Target, an N-terminal domain-containing protein: MTNMEIVAHEAIVNNIYTKEQLENMIAAMQDLGLHTYGEWRKMGYQVRKGEKAKISTHLWKKSKKPEYEETENGKTKKNQRFYLCKAYLFTRDQVEKIEEKEKK

Starting design, an 81-residue minibinder: QRRRPLADMSYDELLAEATETLRKINRTSDRRILRRYWRRLRRLFEAMMGNPRASSGDVAKARLWFSQFERFAAEDERAAQ

This is the structural model for those sequences.
């Protein structure tokens, strides 16, 4: 949720959506259409050659490996590890569907 | 050798320091060191939100990051019970 709020804020700052548009999209649980190169590829899209990210920001990312510490009550989870990572986001207008090759 | 005061740092310098402080938090389990780093991270976000040279958009973004930081801190406090 917080990452979505950060992306929504960046979309306003970068003139991608109005505040009203974003509020409506979030209330409707719509995809904002702002994703990293890798996220677009997972959805079957690629960023067109020569496109530059519309948004450069930092987003929270959780560590993959929580650590555990033994206590008098058994194992307890240590601090969850969090990062602010650079993220470069592309709009739907900057991507194209990856077409499957037909080969005979 | 004195550390540069946070009030003299730019918003981008503060953000870079905050990300580095997070890396240090992620590499240690010593409770006393962690408490110092958590306090420093709080001060860094506060300096970002109060930076007189930052745009209103940058300040708003720092508030969103800080809001999530506070949720992480609260979760850690409950887990330590």
């Amino acid at each position: 949720m917080t990452n979505m709020e950060i992306v929504a804020h960046e979309a306003i700052v970068n003139n991608i959506y109005t505040k009203e548009q974003l509020e409506n999209m979030i209330a409707a649980m719509q995809d904002l259409g702002l994703h990293t190169y890798g996220e677009w590829r997972k959805m079957g899209y690629q960023v067109r050659k020569g496109e530059k990210a519309k948004i450069s920001t930092h987003l929270w990312k959780k560590s993959k490996k929580p650590e555990y510490e033994e206590t008098e009550n058994g194992k307890t989870k240590k601090n969850q590890r969090f990062y602010l990572c650079k993220a470069y986001l592309f709009t739907r207008d900057q991507v194209e569907k990856i077409e499957e090759k037909e080969k005979k | 050798q004195r550390r540069r005061p946070l009030a003299d740092m730019s918003y981008d310098e503060l953000l870079a320091e905050a990300t580095e402080t997070l890396r240090k938090i992620n590499r240690t389990s010593d409770r006393r060191i962690l408490r110092r780093y958590w306090r420093r991270l709080r001060r860094l976000f506060e300096a970002m939100m109060g930076n007189p040279r930052a745009s209103s958009g940058d300040v708003a973004k720092a508030r969103l990051w800080f809001s999530q930081f506070e949720r992480f801190a609260a979760e850690d406090e409950r887990a330590a019970q």

The binder has three helices and meets the target mainly through the first and third. Binder L22, F45, W65, F69 and F72 gather around a hydrophobic strand surface formed by target W60, F82 and L84. Binder G57, K61 and L64 lie against a target helix bearing I6, H9 and E10.

Every structure and outcome here is computed, with nothing measured at the bench. Each design is built from and compared with the template, the best design so far, and its changes carry forward only if it improves on that template.

## Design 1: L15H

Binder L15, in helix 1, rests against target H58. With histidine here, predicted binding is greatly weakened relative to the template. No reliable placement emerges, which suggests that this spot tolerates a polar ring poorly.

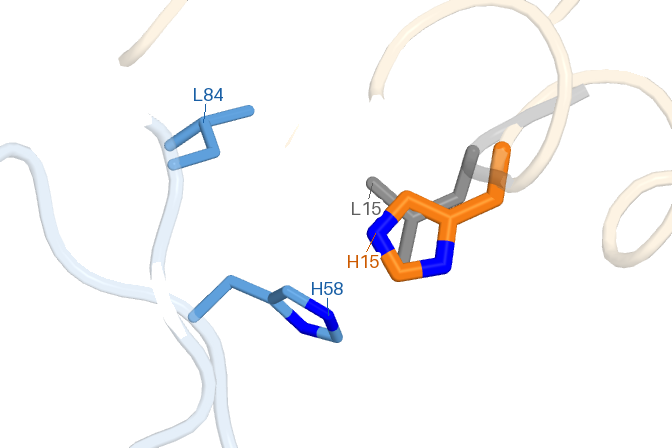
L15H overlaid on the earlier pose near target H58 and L84, with the old side chain gray, the new one orange and target residues blue. Each close-up shows one of several predicted models, with close polar atoms joined by dashes; the description keeps to bonds found in a majority of the models.

## Design 2: A60G

Binder A60, in helix 3, only grazes target H9. The A60G change boosts predicted affinity and joins the template. Glycine also just brushes that histidine, while binder S29 gains a distant contact with target K78. The local contacts do not explain the gain.

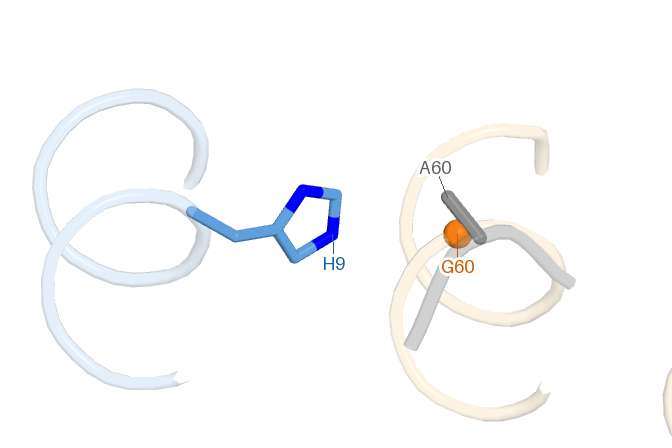
A60G beside target H9.

## Design 3: L64I

Binder L64, in helix 3, lies against target E5, I6 and H9. The computed outcome for L64I is positive, and the change is kept. Isoleucine touches the same residues, and its branched shape may fit the target helix better. Elsewhere, binder I25 and Q68 gain hydrogen bonds to target R81 and W60, respectively, while some packing is lost.

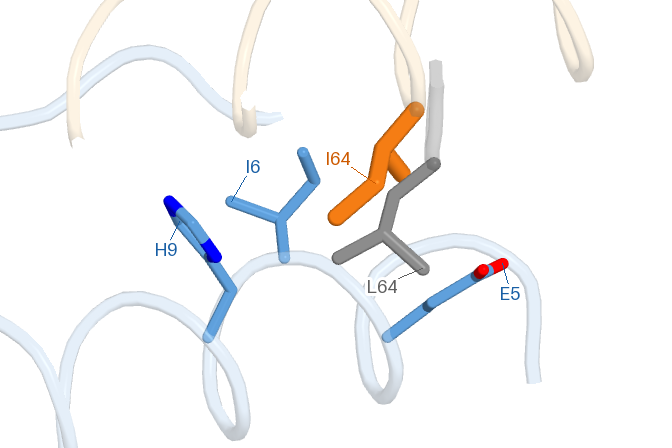
L64I with target E5, I6 and H9.

## Design 4: N26G

Binder N26, late in helix 1, hydrogen-bonds to target S63 and the backbone of target F82. The predicted binding call for N26G is a loss. Glycine only skims target R81, so in this template the polar contacts seem to go without replacement.

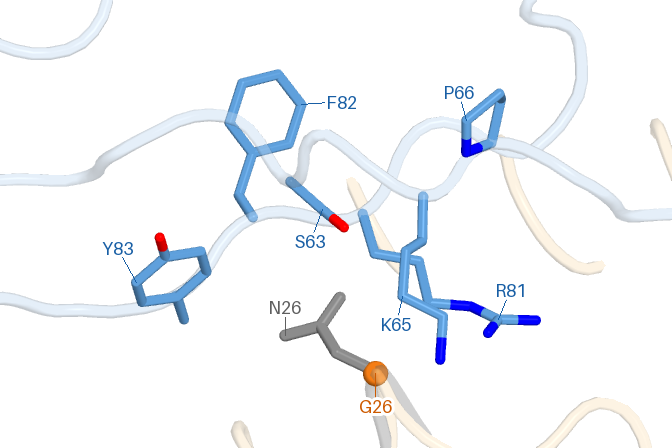
N26G among target S63, R81, F82 and Y83.

## Design 5: R4K + L14Q + T28V + F72M

Binder R4, in a loop, and L14, in helix 1, have no lasting target contacts. The backbone of binder loop residue T28 hydrogen-bonds to target R81, and binder F72, in helix 3, meets target W60 and F82. With these changes, the binder is predicted to hold the target less firmly. V28 loses the hydrogen bond, while M72 keeps both partners but offers them no aromatic ring. No single change can be blamed.

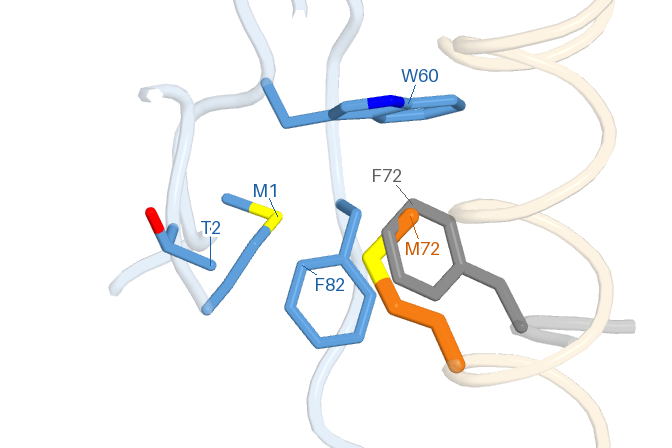
F72M with target M1, T2, W60 and F82.

## Design 6: F69Q

Binder F69, in helix 3, has only marginal contact with target W60 in this template. When F69Q is introduced, predicted binding declines sharply, and the complex cannot be modelled with confidence. So light a contact hardly explains this; the ring may instead support the binder's own helix packing.

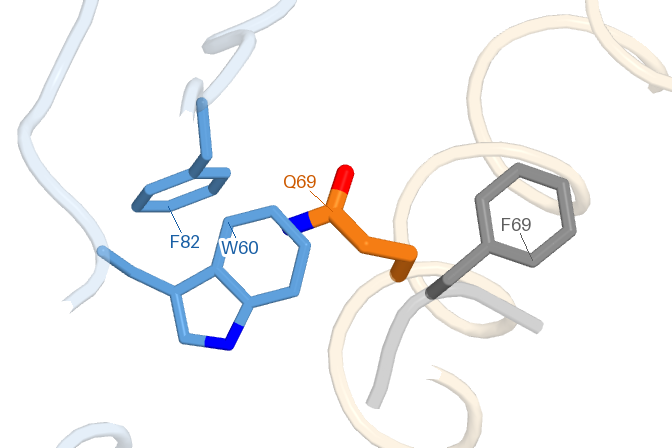
F69Q overlaid on the earlier pose near target W60 and F82.

## Design 7: R27Y

Binder R27, at the end of helix 1, has no consistent target partner. With tyrosine, predicted binding is essentially unchanged, and the template stands. The ring merely brushes target K65. Binder N26 loses its hydrogen bond to the target F82 backbone, apparently at little cost.

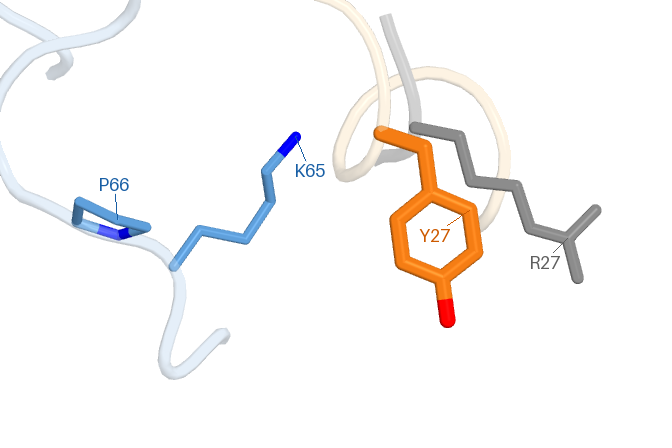
R27Y near target K65 and P66.

## Design 8: L34A

Binder L34, in helix 2, leans on target R81. The L34A change compromises predicted affinity. Alanine makes no lasting contact, probably because it is too short to reach the arginine's hydrocarbon stem.

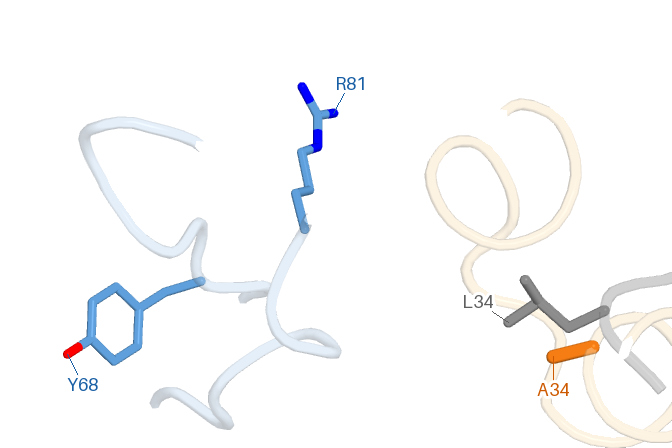
L34A with target Y68 and R81.

## Design 9: W65R

Binder W65, in helix 3, nestles among target I6, H58, W60 and L84 and hydrogen-bonds to the H58 backbone. The computed outcome for W65R is strongly negative. Arginine keeps most of these contacts and adds a hydrogen bond to target T57, but loses target W60. An extra polar bond seems a poor trade for a broad aromatic ring in this largely hydrophobic site.

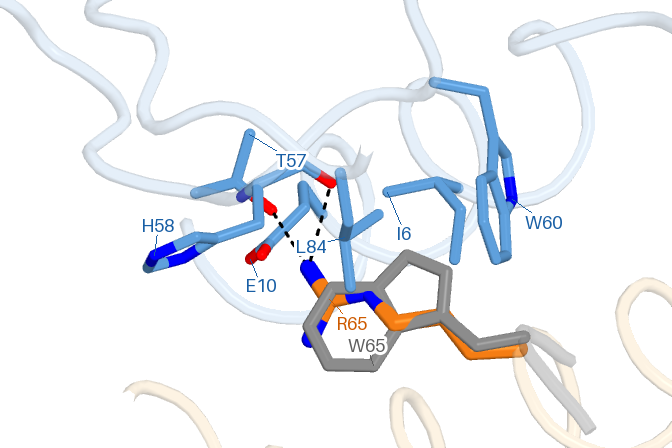
W65R among target I6, T57, H58, W60 and L84.

## Design 10: L22T

Binder L22, in helix 1, touches target W60, Y83 and L84. The predicted binding call for L22T is a gain, and it enters the template. Threonine still meets both rings and now hydrogen-bonds to the target L84 backbone, plausibly satisfying a polar group along the strand. Binder R23 and N26 also settle against target Y83, and binder F69 against target W60.

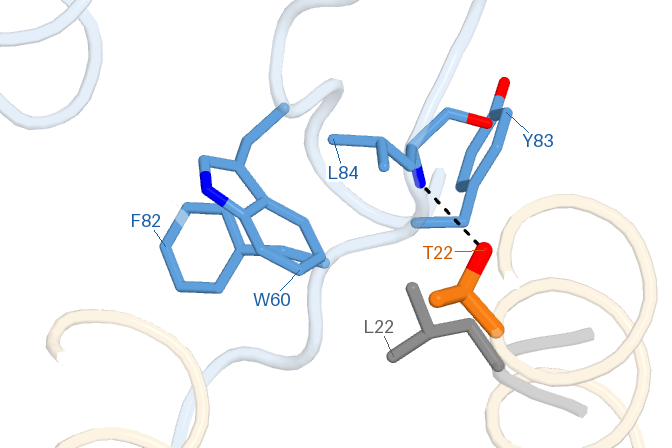
L22T with target W60, F82, Y83 and L84.

## Design 11: L15H + T19Q + R23I + R31D

In binder helix 1, L15, T19 and R23 touch target H58, L84 and Y83, respectively. Binder R31, in helix 2, sits near the like-charged target R81. With these changes, the modelled hold on the target is far weaker, and no dependable pose is found. L15H was very costly alone and may suffice to explain this, hiding any benefit from reversing the charge at binder position 31.

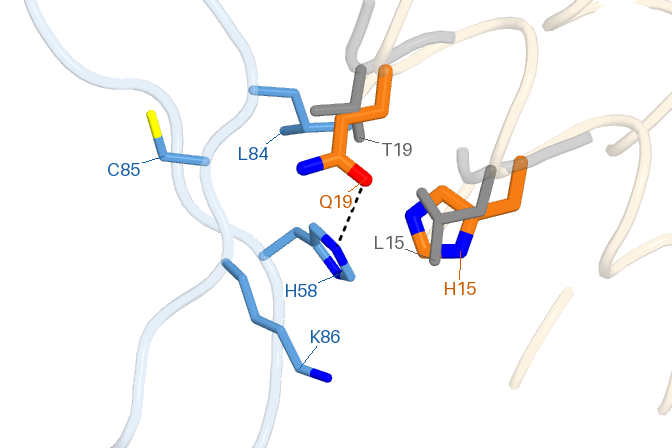
T19Q and L15H near target H58, L84, C85 and K86.

## Design 12: L34F

Binder L34 still lies against target R81 from helix 2. When L34F is introduced, predicted binding declines. Phenylalanine keeps the contact, so contact alone is not enough. Since alanine also loses ground, leucine's size and shape probably matter.

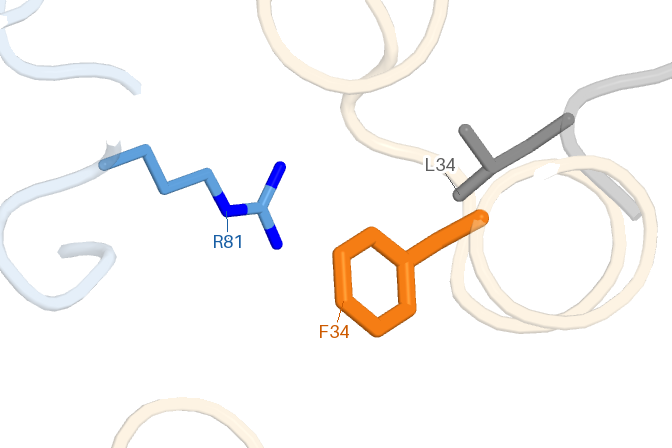
L34F beside target R81.

## Design 13: T28R

Binder T28, in the loop after helix 1, hydrogen-bonds through its backbone to target R81. With arginine, predicted binding is about unchanged, and the template keeps threonine. R28 finds no steady partner, suggesting that the bond is dispensable and that its loss was not the main problem in design 5.

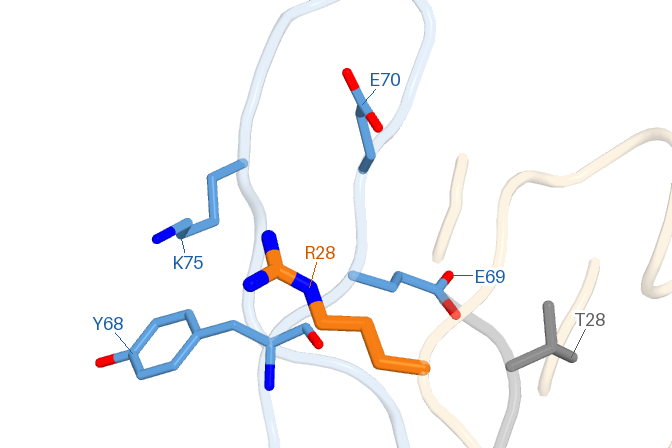
T28R near target Y68, E69, E70 and K75, with the old binder overlaid on the new pose.

## Design 14: I64R

Binder I64, in helix 3, covers target E5, I6 and H9. The I64R change severely compromises predicted affinity. Arginine loses target E5 despite their opposite charges. The binder's G57 backbone bond to target H9 also goes, as does its K61 packing with target H9 and E10. The long side chain likely disturbs how the two helices meet.

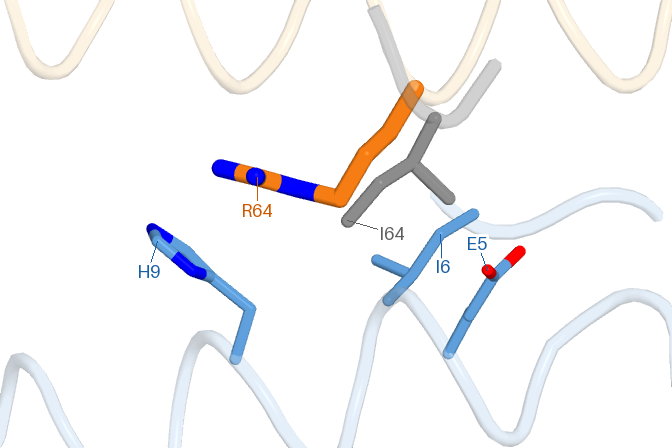
I64R with target E5, I6 and H9.

## Design 15: T22V + F45Y + I64E + E75D

Binder T22 touches target W60 and Y83 and bonds to the L84 backbone, while binder I64 meets target E5, I6 and H9. Binder F45 (helix 2) and E75 (helix 3) graze target W60 and N79, respectively. The predicted binding call is a large loss, with no trustworthy pose. Valine removes a hydroxyl and glutamate puts negative charge near target E5. Either could hurt, but neither is isolated.

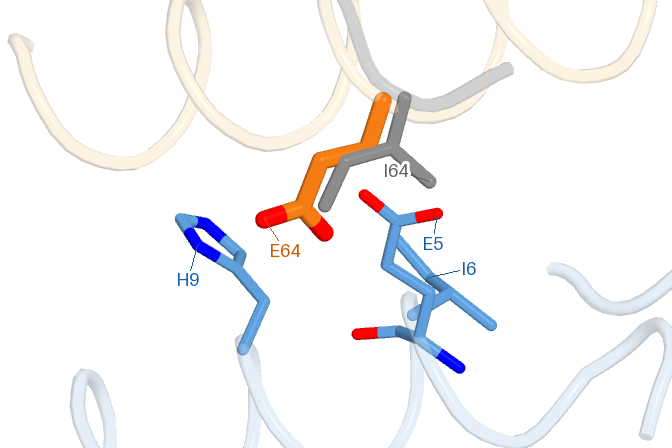
I64E overlaid on the earlier pose near target E5, I6 and H9.

## Design 16: D76Q

Binder D76, in helix 3, forms a salt bridge with target R81. With D76Q, the binder is expected to hold the target less firmly. Glutamine hydrogen-bonds to target N79 instead, and binder S29 gains a bond to target E67. These apparently do not make up for the charge pair.

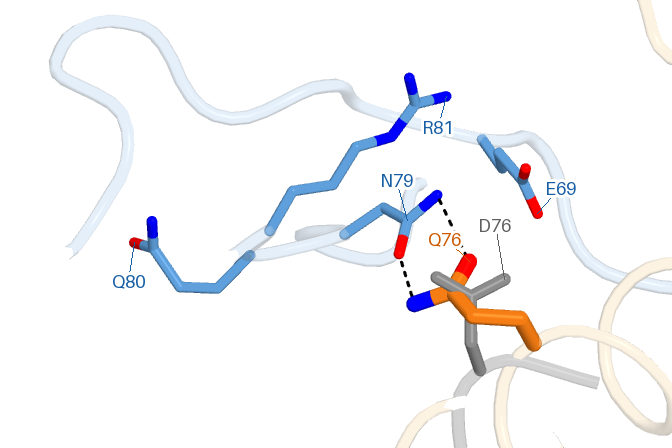
D76Q with target E69, N79, Q80 and R81.

## Design 17: G60N

Binder G60, in helix 3, scarcely reaches target H9. When G60N is introduced, predicted binding holds steady, so glycine stays. Asparagine both rests on that histidine and hydrogen-bonds to it, for no net benefit. Neither size nor contacts explain why both residues fare better than alanine.

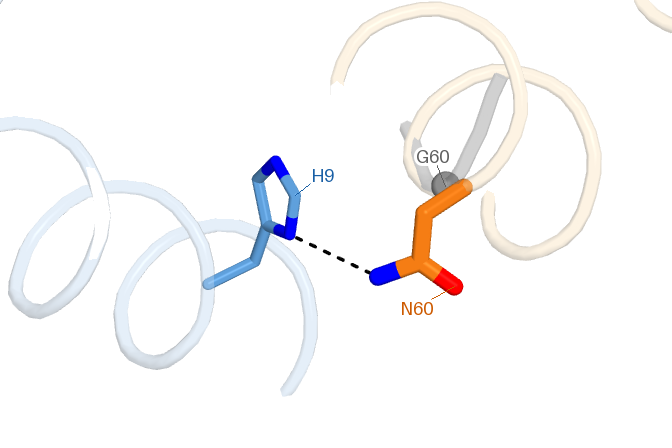
G60N beside target H9.

## Design 18: F72L

Binder F72, in helix 3, contacts target T2, W60 and F82. The computed outcome for F72L is negative. Leucine keeps both aromatic partners and trades target T2 for M1. A ring probably fits this aromatic patch better, consistent with the loss in design 5, which included F72M.

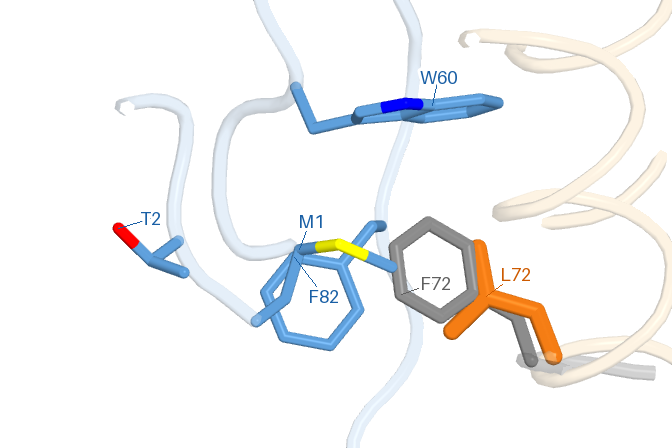
F72L with target M1, T2, W60 and F82.

## Design 19: N26G + R27A + S29T + S67R

Binder N26 now rests on target Y83, without its earlier hydrogen bonds. Binder R27 (helix 1), S29 (loop) and S67 (helix 3) have no stable target contacts. Predicted binding improves, and all four changes are kept.

The binder's G26 backbone hydrogen-bonds to target S63 and K78, and its A27 brushes target K65, P66 and K78. Binder T29 meets target P66 and forms a backbone-to-backbone hydrogen bond with target E70, while binder R67 makes a salt bridge with target E5. N26G alone was a loss in an earlier template, so its effect may depend on context, or the other changes may outweigh it. The credit belongs to the set.

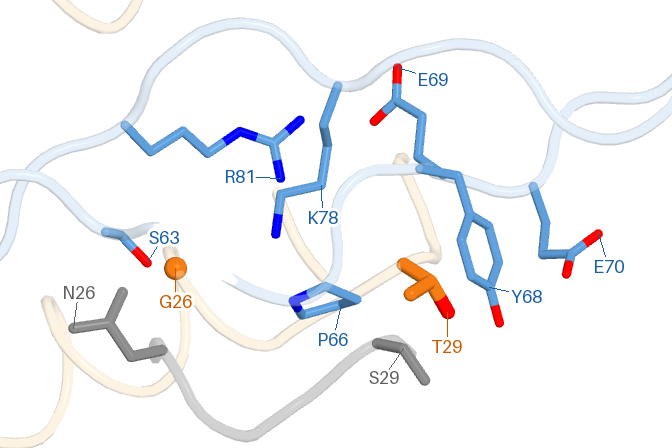
N26G and S29T among target S63, P66, E70, K78 and R81.

## The resulting design

Design 19 is the best overall, and is predicted to bind far better than the start. It carries L22T + N26G + R27A + S29T + A60G + L64I + S67R.

Its sequence: QRRRPLADMSYDELLAEATETTRKIGATTDRRILRRYWRRLRRLFEAMMGNPRASSGDVGKARIWFRQFERFAAEDERAAQ

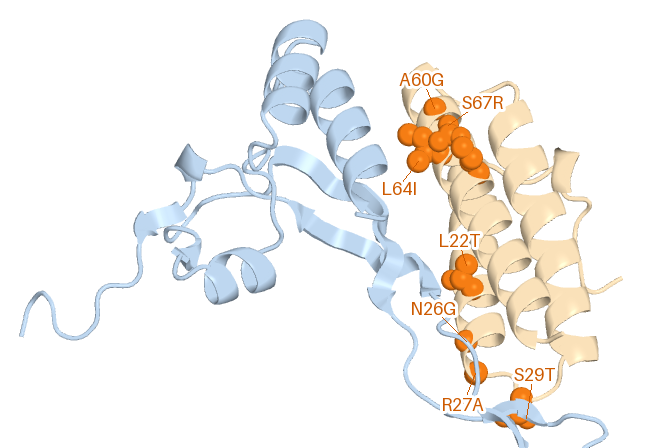
The whole final complex, with the target pale blue, the binder pale orange and side chains that differ from the start as orange spheres.

## What this target wants

On the strand surface around target W60, the predictions favor aromatic binder residues W65 and F72, with hydrophobic L15 and F69 in support. At binder position 22 they favor threonine, which combines packing with a hydrogen bond to the target backbone.

Along the target helix, they favor isoleucine at binder position 64 and glycine or asparagine at 60. Target R81 is best served by binder L34 and an acidic D76. Binder G26, A27, T29 and R67 are favored as a group, adding backbone hydrogen bonds and a charge pair with target E5.

The predictions argue against arginine at binder positions 64 and 65, polar replacements at 15 and 69, a smaller or bulkier side chain at 34, and removing the ring at 72 or the charge at 76. An added hydrogen bond is no assurance of a gain, especially when it costs hydrophobic packing or a salt bridge.